# Substitutions in a minibinder against an Arabidopsis DnaJ domain

The target is a DnaJ domain from Arabidopsis thaliana x Arabidopsis arenosa, and the binder is an 82-residue minibinder. All structures and binding effects described here come from computation, not from measurement.

Target sequence: MEDNNPPKDYYKILEVDYDATEEMIKVSYRKLALKWHPDKHNGDTVATSKFQEINEAYNDLRLVTKTSVT

Starting design: SPEASARAALAALRRASPELADKYERVFVMLQRSGSDEENYRIIEREVAQDPDVPDSVYLMILTVAYRMLPFVREQRAARAQ

Predicted structure:
């Protein structure tokens, strides 16, 4: 069995410190979503995968946001 | 079609928040007058990404509208201005 890629570190994915506030996480999420938006990159698979990774990390760190989504 | 996709995205934004859709139509007008894609993205980041009153789901809708509308708007402006 080969080694995995490094474990998902949601804080590293969002480029925030482990003690980042909810607001700091939100701001970083929004900058990354703009940077890697699939429509900006014309549907490039690498950019789309990065965008999905960012969304997953944000949803998992923001339980309140996850429960408020409608 | 890209035009139809952009209009559908705008319609979804208007259903989610008519007030925010109206507010950010002004930002889309500012982007139409800009001649630089780089400046357009900085305007979006400054005016929209930093707004605490915008829910994240609405923010993503605004990005979709912006990226899908900008090529269409630039094409119309270029065709008319020559």
């Amino acid at each position: 069995m080969e080694d995995n890629n490094p474990p998902k570190d949601y804080y590293k994915i969002l480029e925030v410190d482990y003690d980042a506030t909810e607001e700091m996480i939100k701001v970083s999420y929004r900058k990354l979503a703009l940077k890697w938006h699939p429509d900006k990159h014309n549907g490039d698979t690498v950019a789309t995968s990065k965008f999905q990774e960012i969304n997953e990390a944000y949803n998992d760190l923001r339980l309140v946001t996850k429960t408020s989504v409608t | 079609s890209p035009e139809a996709s952009a209009r559908a995205a705008l319609a979804a934004l208007r259903r989610a928040s008519p007030e925010l859709a109206d507010k950010y139509e002004r930002v889309f007008v500012m982007l139409q007058r800009s001649g630089s894609d780089e400046e357009n993205y900085r305007i979006i980041e400054r005016e929209v990404a930093q707004d605490p009153d915008v829910p994240d789901s609405v923010y993503l809708m605004i990005l979709t509208v912006a990226y899908r509308m900008l090529p269409f708007v630039r094409e119309q402006r270029a065709a008319r201005a020559q």

The site on the target is mostly helical. It includes the basic residues Lys26, Arg30, Lys31, Lys40 and Arg62, the acidic Asp39, the aliphatic Ala33 and Leu34, and the aromatic Tyr29, Phe51 and Tyr58. His37 and Asn42 lie in loops.

The starting binder meets this site with helix 3, helix 4 and the loop between them. Its Asp56 and Tyr59 engage target Arg30, its Leu63 and Tyr67 cover target Leu34 and His37, and its Arg68 pairs with target Asp39. Each trial modifies the current lead, initially this design, and is compared with it.

## Y59L+L63H

The variant Y59L+L63H scores far below the starting design and is set aside. In binder helix 4, Tyr59 lies against target Arg30 and hydrogen-bonds to its backbone, while Leu63 rests on target Ala33, Leu34 and His37. Leucine cannot make that hydrogen bond, and histidine brings polarity to a largely nonpolar patch. Either could be responsible, and the variant has no reliable modelled placement to inspect.

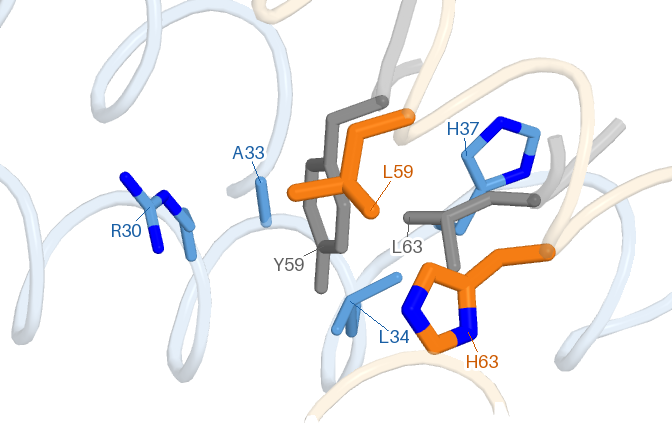
Y59L+L63H near target Arg30, Ala33, Leu34 and His37, with old side chains in gray, new ones in orange and target residues in blue. Only one of the repeated predictions is pictured each time, with dashes for its possible hydrogen bonds; the discussion ignores those that don't recur across predictions.

## A49L+R68E

With A49L+R68E, the score is essentially unchanged, and the starting design stays. Leu49 in binder helix 3 keeps the backbone hydrogen bond to target Arg30 and adds packing against Arg30 and Lys31. In helix 4, Glu68 replaces a salt bridge to target Asp39 with a close pairing of negative charges. Binder Tyr41 and Tyr67 also lose contacts. The added packing may offset these losses, or both substitutions may matter little.

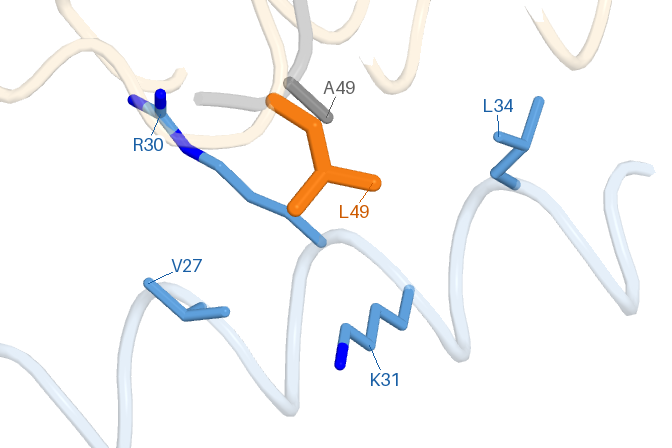
A49L beside target Val27, Arg30, Lys31 and Leu34.

## I44V

I44V scores level with the starting design and is not kept. The smaller valine in binder helix 3 still touches target Leu34, suggesting that isoleucine's extra carbon is dispensable. A salt bridge from binder Asp56 to target Arg62 and a hydrogen bond from binder Thr64 to target His37 appear, without evident benefit.

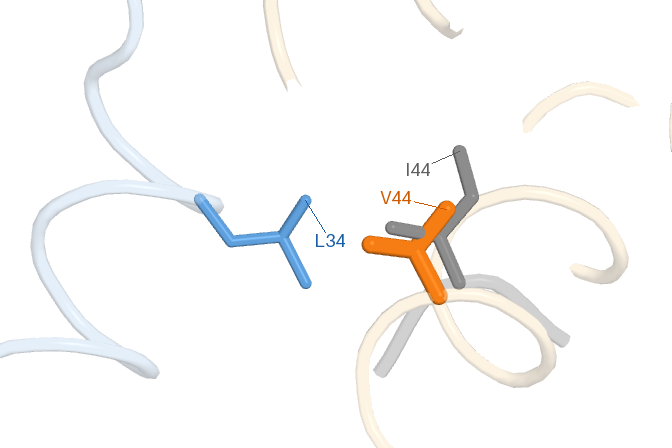
I44V beside target Leu34.

## Y67F+P71R

Y67F+P71R is expected to be a much stronger binder and becomes the current lead. Phe67 in binder helix 4 retains tyrosine's packing against target Leu34, His37, Asp39 and Lys40, but gives up the hydrogen bond to the Leu34 backbone. Pro71 has no persistent target contact, and Arg71 only grazes target Asn42.

Elsewhere, binder Asp56, Leu60 and Thr64 gain contacts with target Arg62, Phe51 and His37, respectively. Proline lacks the backbone amide hydrogen that a helix uses, so removing it may regularize helix 4, although this trial cannot separate the substitutions.

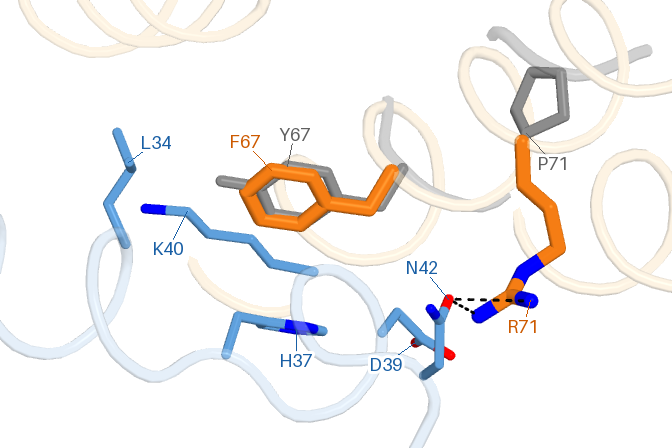
Y67F+P71R with target Leu34, His37, Asp39, Lys40 and Asn42.

## P52E

P52E scores above the current lead and is carried forward. Pro52, in the binder loop before helix 4, makes no lasting target contact, whereas Glu52 hydrogen-bonds to target Arg30 through its backbone. Binder Ile44 and Asp56 lose packing against target Leu34 and Tyr29, respectively. Because the new bond uses the main chain, the gain may reflect a loop that fits Arg30 better without proline's constraint.

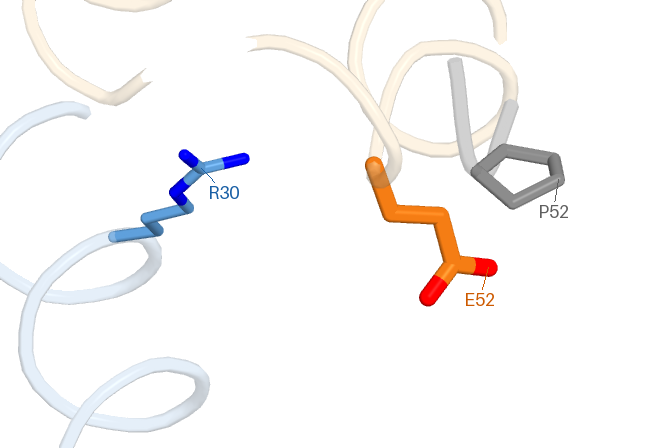
P52E near target Arg30, with the old binder superposed on the new pose.

## P55A+F67L

A weaker binder is expected from P55A+F67L, so the current lead stands. Binder loop position 55 only brushes target Arg30 with either side chain. Leu67 reaches the same target residues as phenylalanine, though it offers less flat surface. Binder Thr64 loses its hydrogen bond to target His37, and binder Glu52 approaches the like-charged target Glu23. A looser loop or poorer packing could account for the decline.

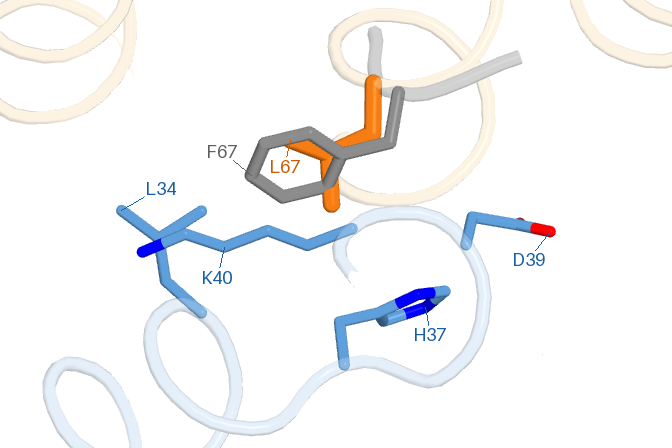
F67L against target Leu34, His37, Asp39 and Lys40.

## G35D+Y59F

G35D+Y59F scores far below the current lead and is dropped. Binder loop position 35 stays off the interface, though replacing glycine could strain the loop. Phe59 packs against target Tyr29, Arg30 and Ala33 but lacks the hydroxyl that bonds to the Arg30 backbone. Binder Glu52 also loses its bond to that arginine. Weaker anchoring around Arg30 is a plausible cause, but G35D may contribute.

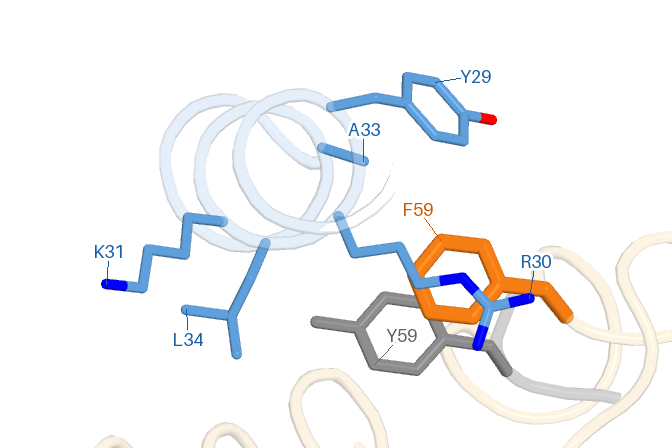
Y59F among target Tyr29, Arg30, Lys31, Ala33 and Leu34.

## E45R+Y59E

The pair E45R+Y59E is expected to make a much weaker binder and is discarded. In the current lead, Glu45 of binder helix 3 leans on target Leu34. Arginine there adds positive charge opposite an already basic helix, while Glu59 removes the ring lying along target Arg30. These explanations remain inferences, since the variant cannot be positioned with confidence.

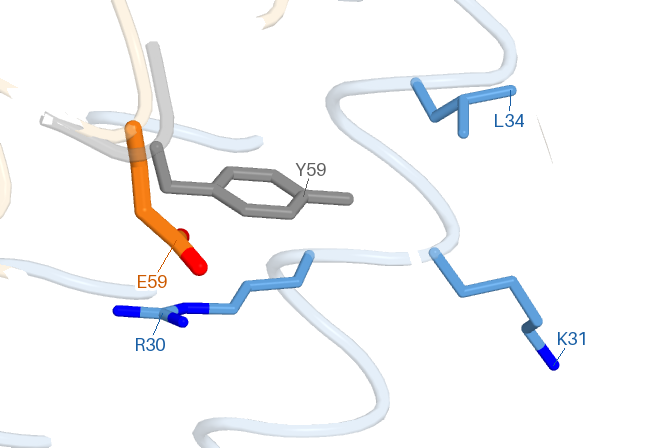
Y59E near target Arg30, Lys31 and Leu34, with the variant superposed on the earlier design's pose.

## R68K+R71I

R68K+R71I scores below the current lead and is not retained. Lys68 preserves the binder's packing and salt bridge with target Asp39. Ile71 trades arginine's glancing contact with target Asn42 for packing against Asp39, and binder Thr64 loses its bond to target His37. A nonpolar residue may be a poor neighbour for this carboxylate, or lysine may hold it less well than arginine.

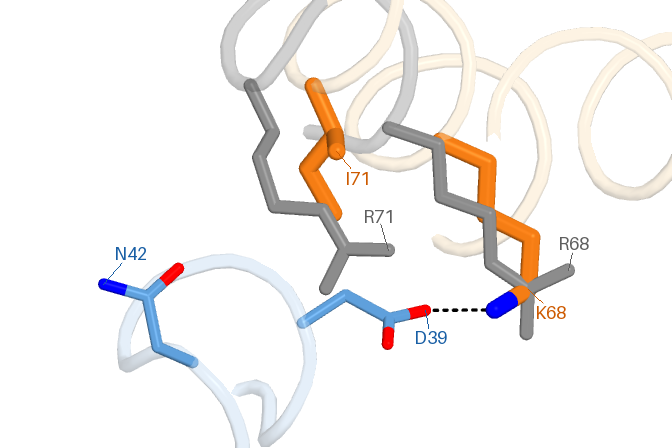
R68K+R71I beside target Asp39 and Asn42.

## P55E

On its own, P55E is expected to be a weaker binder, and proline stays. Both residues make only marginal contact with target Arg30, and the glutamate forms no salt bridge, so the contacts do not explain the result. Proline may help shape the binder's entry into helix 4, which would also fit the decline with P55A+F67L.

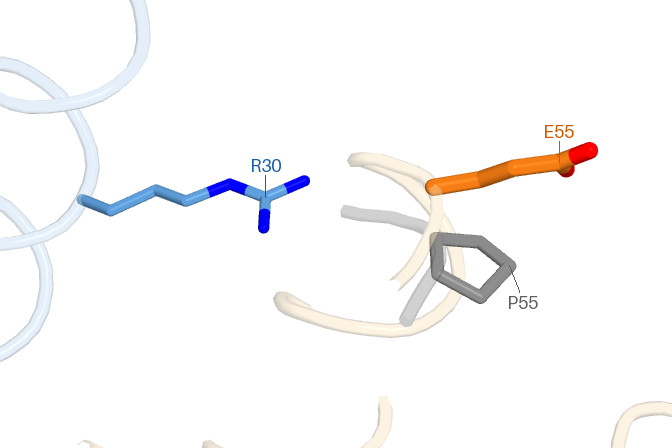
P55E near target Arg30.

## E45G+Y59N

For E45G+Y59N, the score falls far below that of the current lead, which is kept. Binder Gly45 retains little contact with target Leu34 and may destabilize helix 3. Binder Asn59 packs against target Lys26 and Arg30 and hydrogen-bonds to Arg30 and Tyr58, but the whole binder shifts.

Binder Asp56 now pairs with target Lys26 instead of Arg30, and binder Leu63 reaches target Tyr29. The backbones of binder Glu52 and Val54 both release Arg30. The new contacts apparently cannot replace the original arrangement around this arginine.

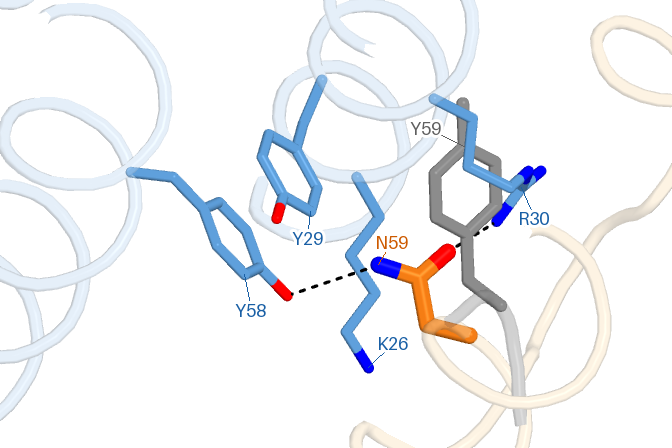
Y59N with target Lys26, Tyr29, Arg30 and Tyr58, with the old binder superposed on the new pose.

## V48I+Y59F

V48I+Y59F scores below the current lead and is set aside. Val48 in binder helix 3 touches target Leu34, whereas isoleucine holds no consistent contact. Phe59 still lies against target Arg30 without the hydrogen bond, and binder Asp51 takes over from Glu52 in bonding to that arginine. Binder Glu52 also nears target Glu23, a like charge. Both Y59F variants decline, which points to a role for the hydroxyl, though neither isolates it.

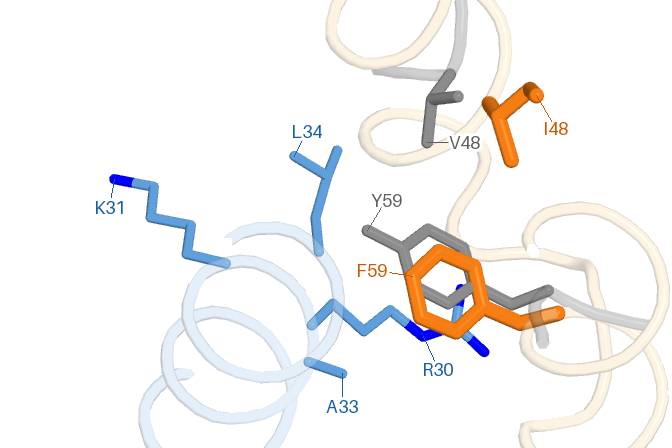
V48I+Y59F near target Arg30, Lys31, Ala33 and Leu34.

## Q76L+A79R

Q76L+A79R is expected to be a stronger binder and becomes the current lead. Both positions lie near the end of binder helix 4, and neither keeps contact with the target before or after substitution. However, binder Arg71 now forms a salt bridge with target Asp39. The effect therefore seems indirect, perhaps acting through the helix's stability or position, and cannot be assigned to either substitution.

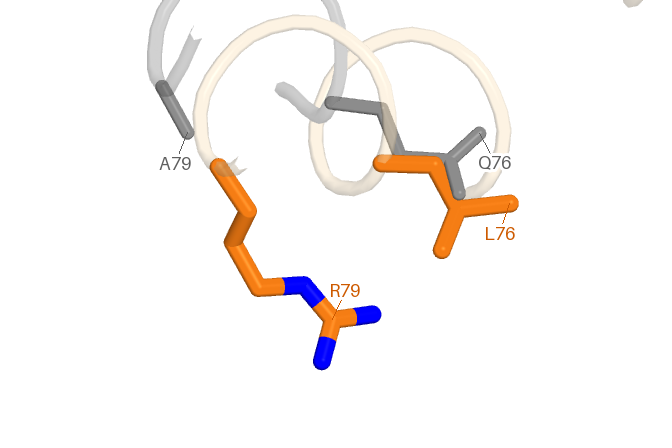
Q76L+A79R, with no target residue close enough to be drawn.

## L63W+R68H

A much weaker binder is expected from L63W+R68H, which is not pursued. Tryptophan is far bulkier than the binder leucine fitted against target Ala33, Leu34 and His37. Histidine, shorter than arginine and mostly neutral, is unlikely to preserve the salt bridge to target Asp39. No dependable pose emerges, but the tolerance of R68E in an earlier pair makes position 63 the likelier cause.

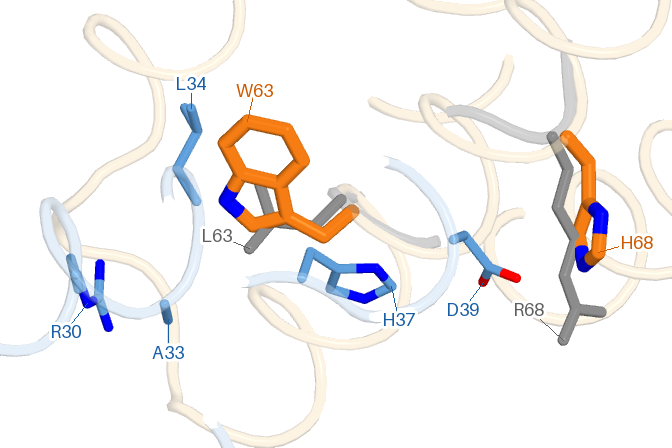
L63W+R68H near target Arg30, Ala33, Leu34, His37 and Asp39, with the variant superposed on the earlier design's pose.

## D56E+L63F

D56E+L63F scores far below the current lead and is dropped. Asp56, early in binder helix 4, forms salt bridges with target Arg30 and Arg62, and both packs against and hydrogen-bonds to target Tyr58. Glutamate keeps the charge but may overreach these partners, while Phe63 may crowd the patch around target Ala33. The variant's placement is too uncertain to distinguish these possibilities.

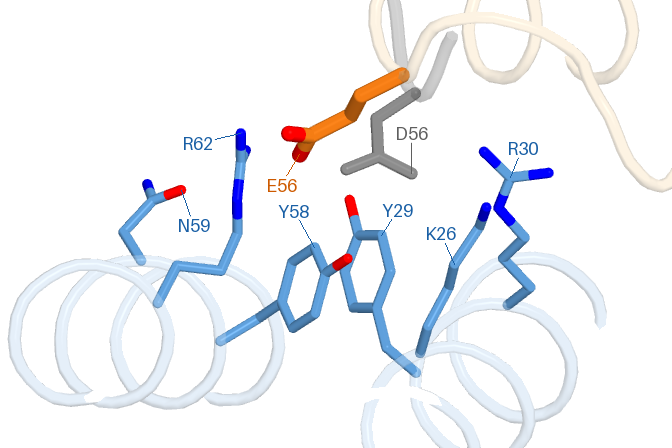
D56E near target Lys26, Tyr29, Arg30, Tyr58 and Arg62, with the variant superposed on the earlier design's pose.

## L63H+R71Q

With L63H+R71Q, the design is expected to be a much weaker binder, and the current lead remains. Binder Gln71 lacks the charge that pairs with target Asp39, and His63 replaces the leucine against target Ala33, Leu34 and His37. Again the binder finds no convincing position. Every ring tried at position 63 shares this outcome, suggesting a preference for leucine's shape, although each comes with another substitution.

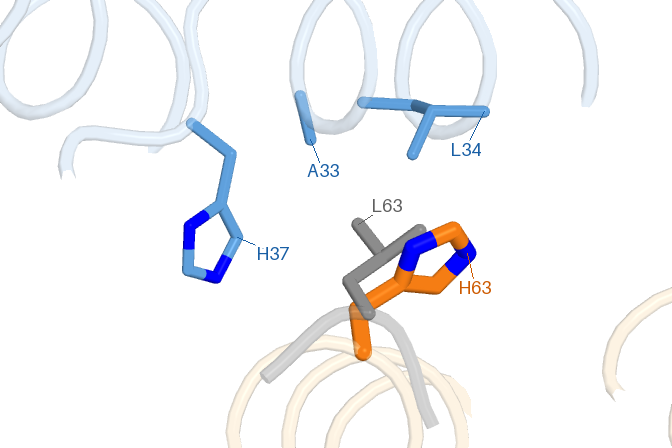
L63H beside target Ala33, Leu34 and His37.

## V54I+L60F

V54I+L60F scores far below the current lead and is not adopted. Ile54 in the binder loop preserves the backbone hydrogen bond to target Arg30. In helix 4, Leu60 lightly touches target Tyr29, Ala33, His37 and Phe51, whereas Phe60 settles against Tyr29 alone. The ring may fit this space poorly, or isoleucine may disturb the loop; the contacts alone do not explain so large a decline.

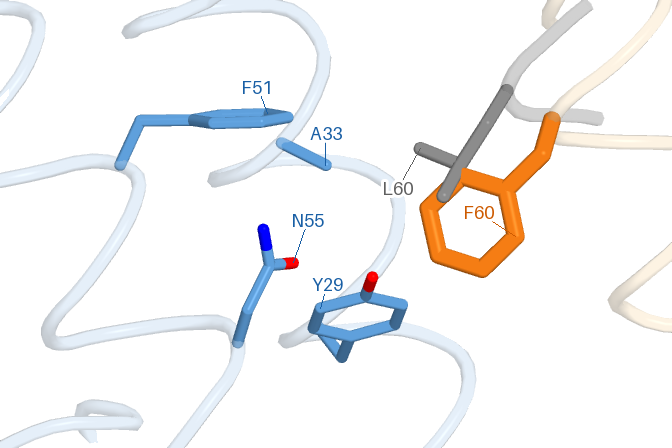
L60F among target Tyr29, Ala33, Phe51 and Asn55.

## F67Y

The reversion F67Y scores about the same as the current lead, so phenylalanine stays. Binder Tyr67 packs against target His37, Asp39 and Lys40 but loses Leu34, while binder Leu60 gains packing on target Phe51. Either ring appears to serve. This suggests that P71R drives the gain from Y67F+P71R, although the binder has since changed elsewhere.

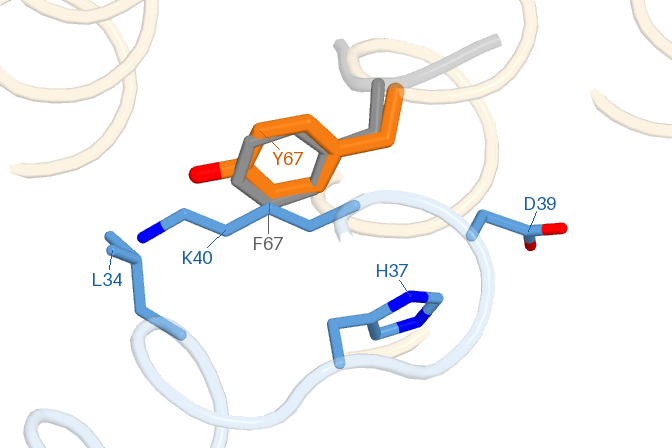
F67Y against target Leu34, His37, Asp39 and Lys40.

## The design with P52E+Y67F+P71R+Q76L+A79R

The best design overall carries P52E+Y67F+P71R+Q76L+A79R. It is expected to be a much stronger binder than the starting design, and its interface is predicted with confidence.

Final design: SPEASARAALAALRRASPELADKYERVFVMLQRSGSDEENYRIIEREVAQDEDVPDSVYLMILTVAFRMLRFVRELRARRAQ

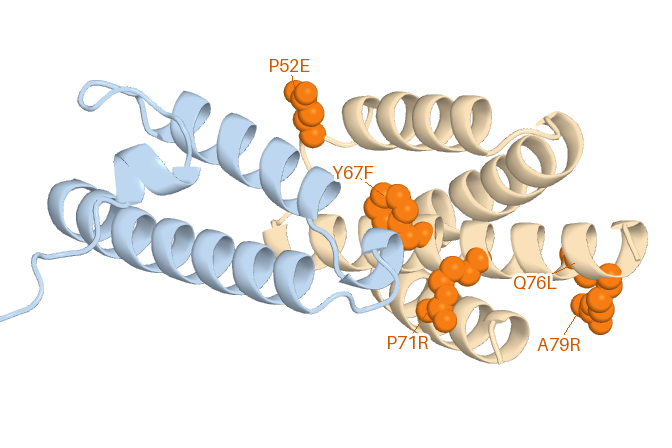
The whole final complex, with the target in pale blue, the binder in pale orange and the side chains that differ from the start as orange spheres.

## What the target wants from a binder

The predictions favor a binder that surrounds target Arg30. Binder Tyr59 provides a ring and a hydroxyl, the backbones of Glu52 and Val54 provide hydrogen bonds, and the short, acidic Asp56 links Arg30 to target Tyr58 and Arg62. In the binder loop, glutamate is preferred to proline at 52, but proline is preferred at 55.

Around target Ala33, Leu34 and His37, the predictions favor leucine at binder position 63 and either phenylalanine or tyrosine at 67. Binder Glu45 and Val48 add packing on Leu34, while Thr64 bonds to His37 and Tyr41 rests on target Lys40. Arginines at binder positions 68 and 71 complement target Asp39, though the charge at 68 may be dispensable. Leu76 and Arg79, taken together, appear to help from outside the interface.

The changes to avoid are replacing binder Tyr59 or Pro55, introducing rings at 60 or 63 and, probably, leaving proline at 71. Most of this evidence comes from paired substitutions, so the preference at any single position remains an inference.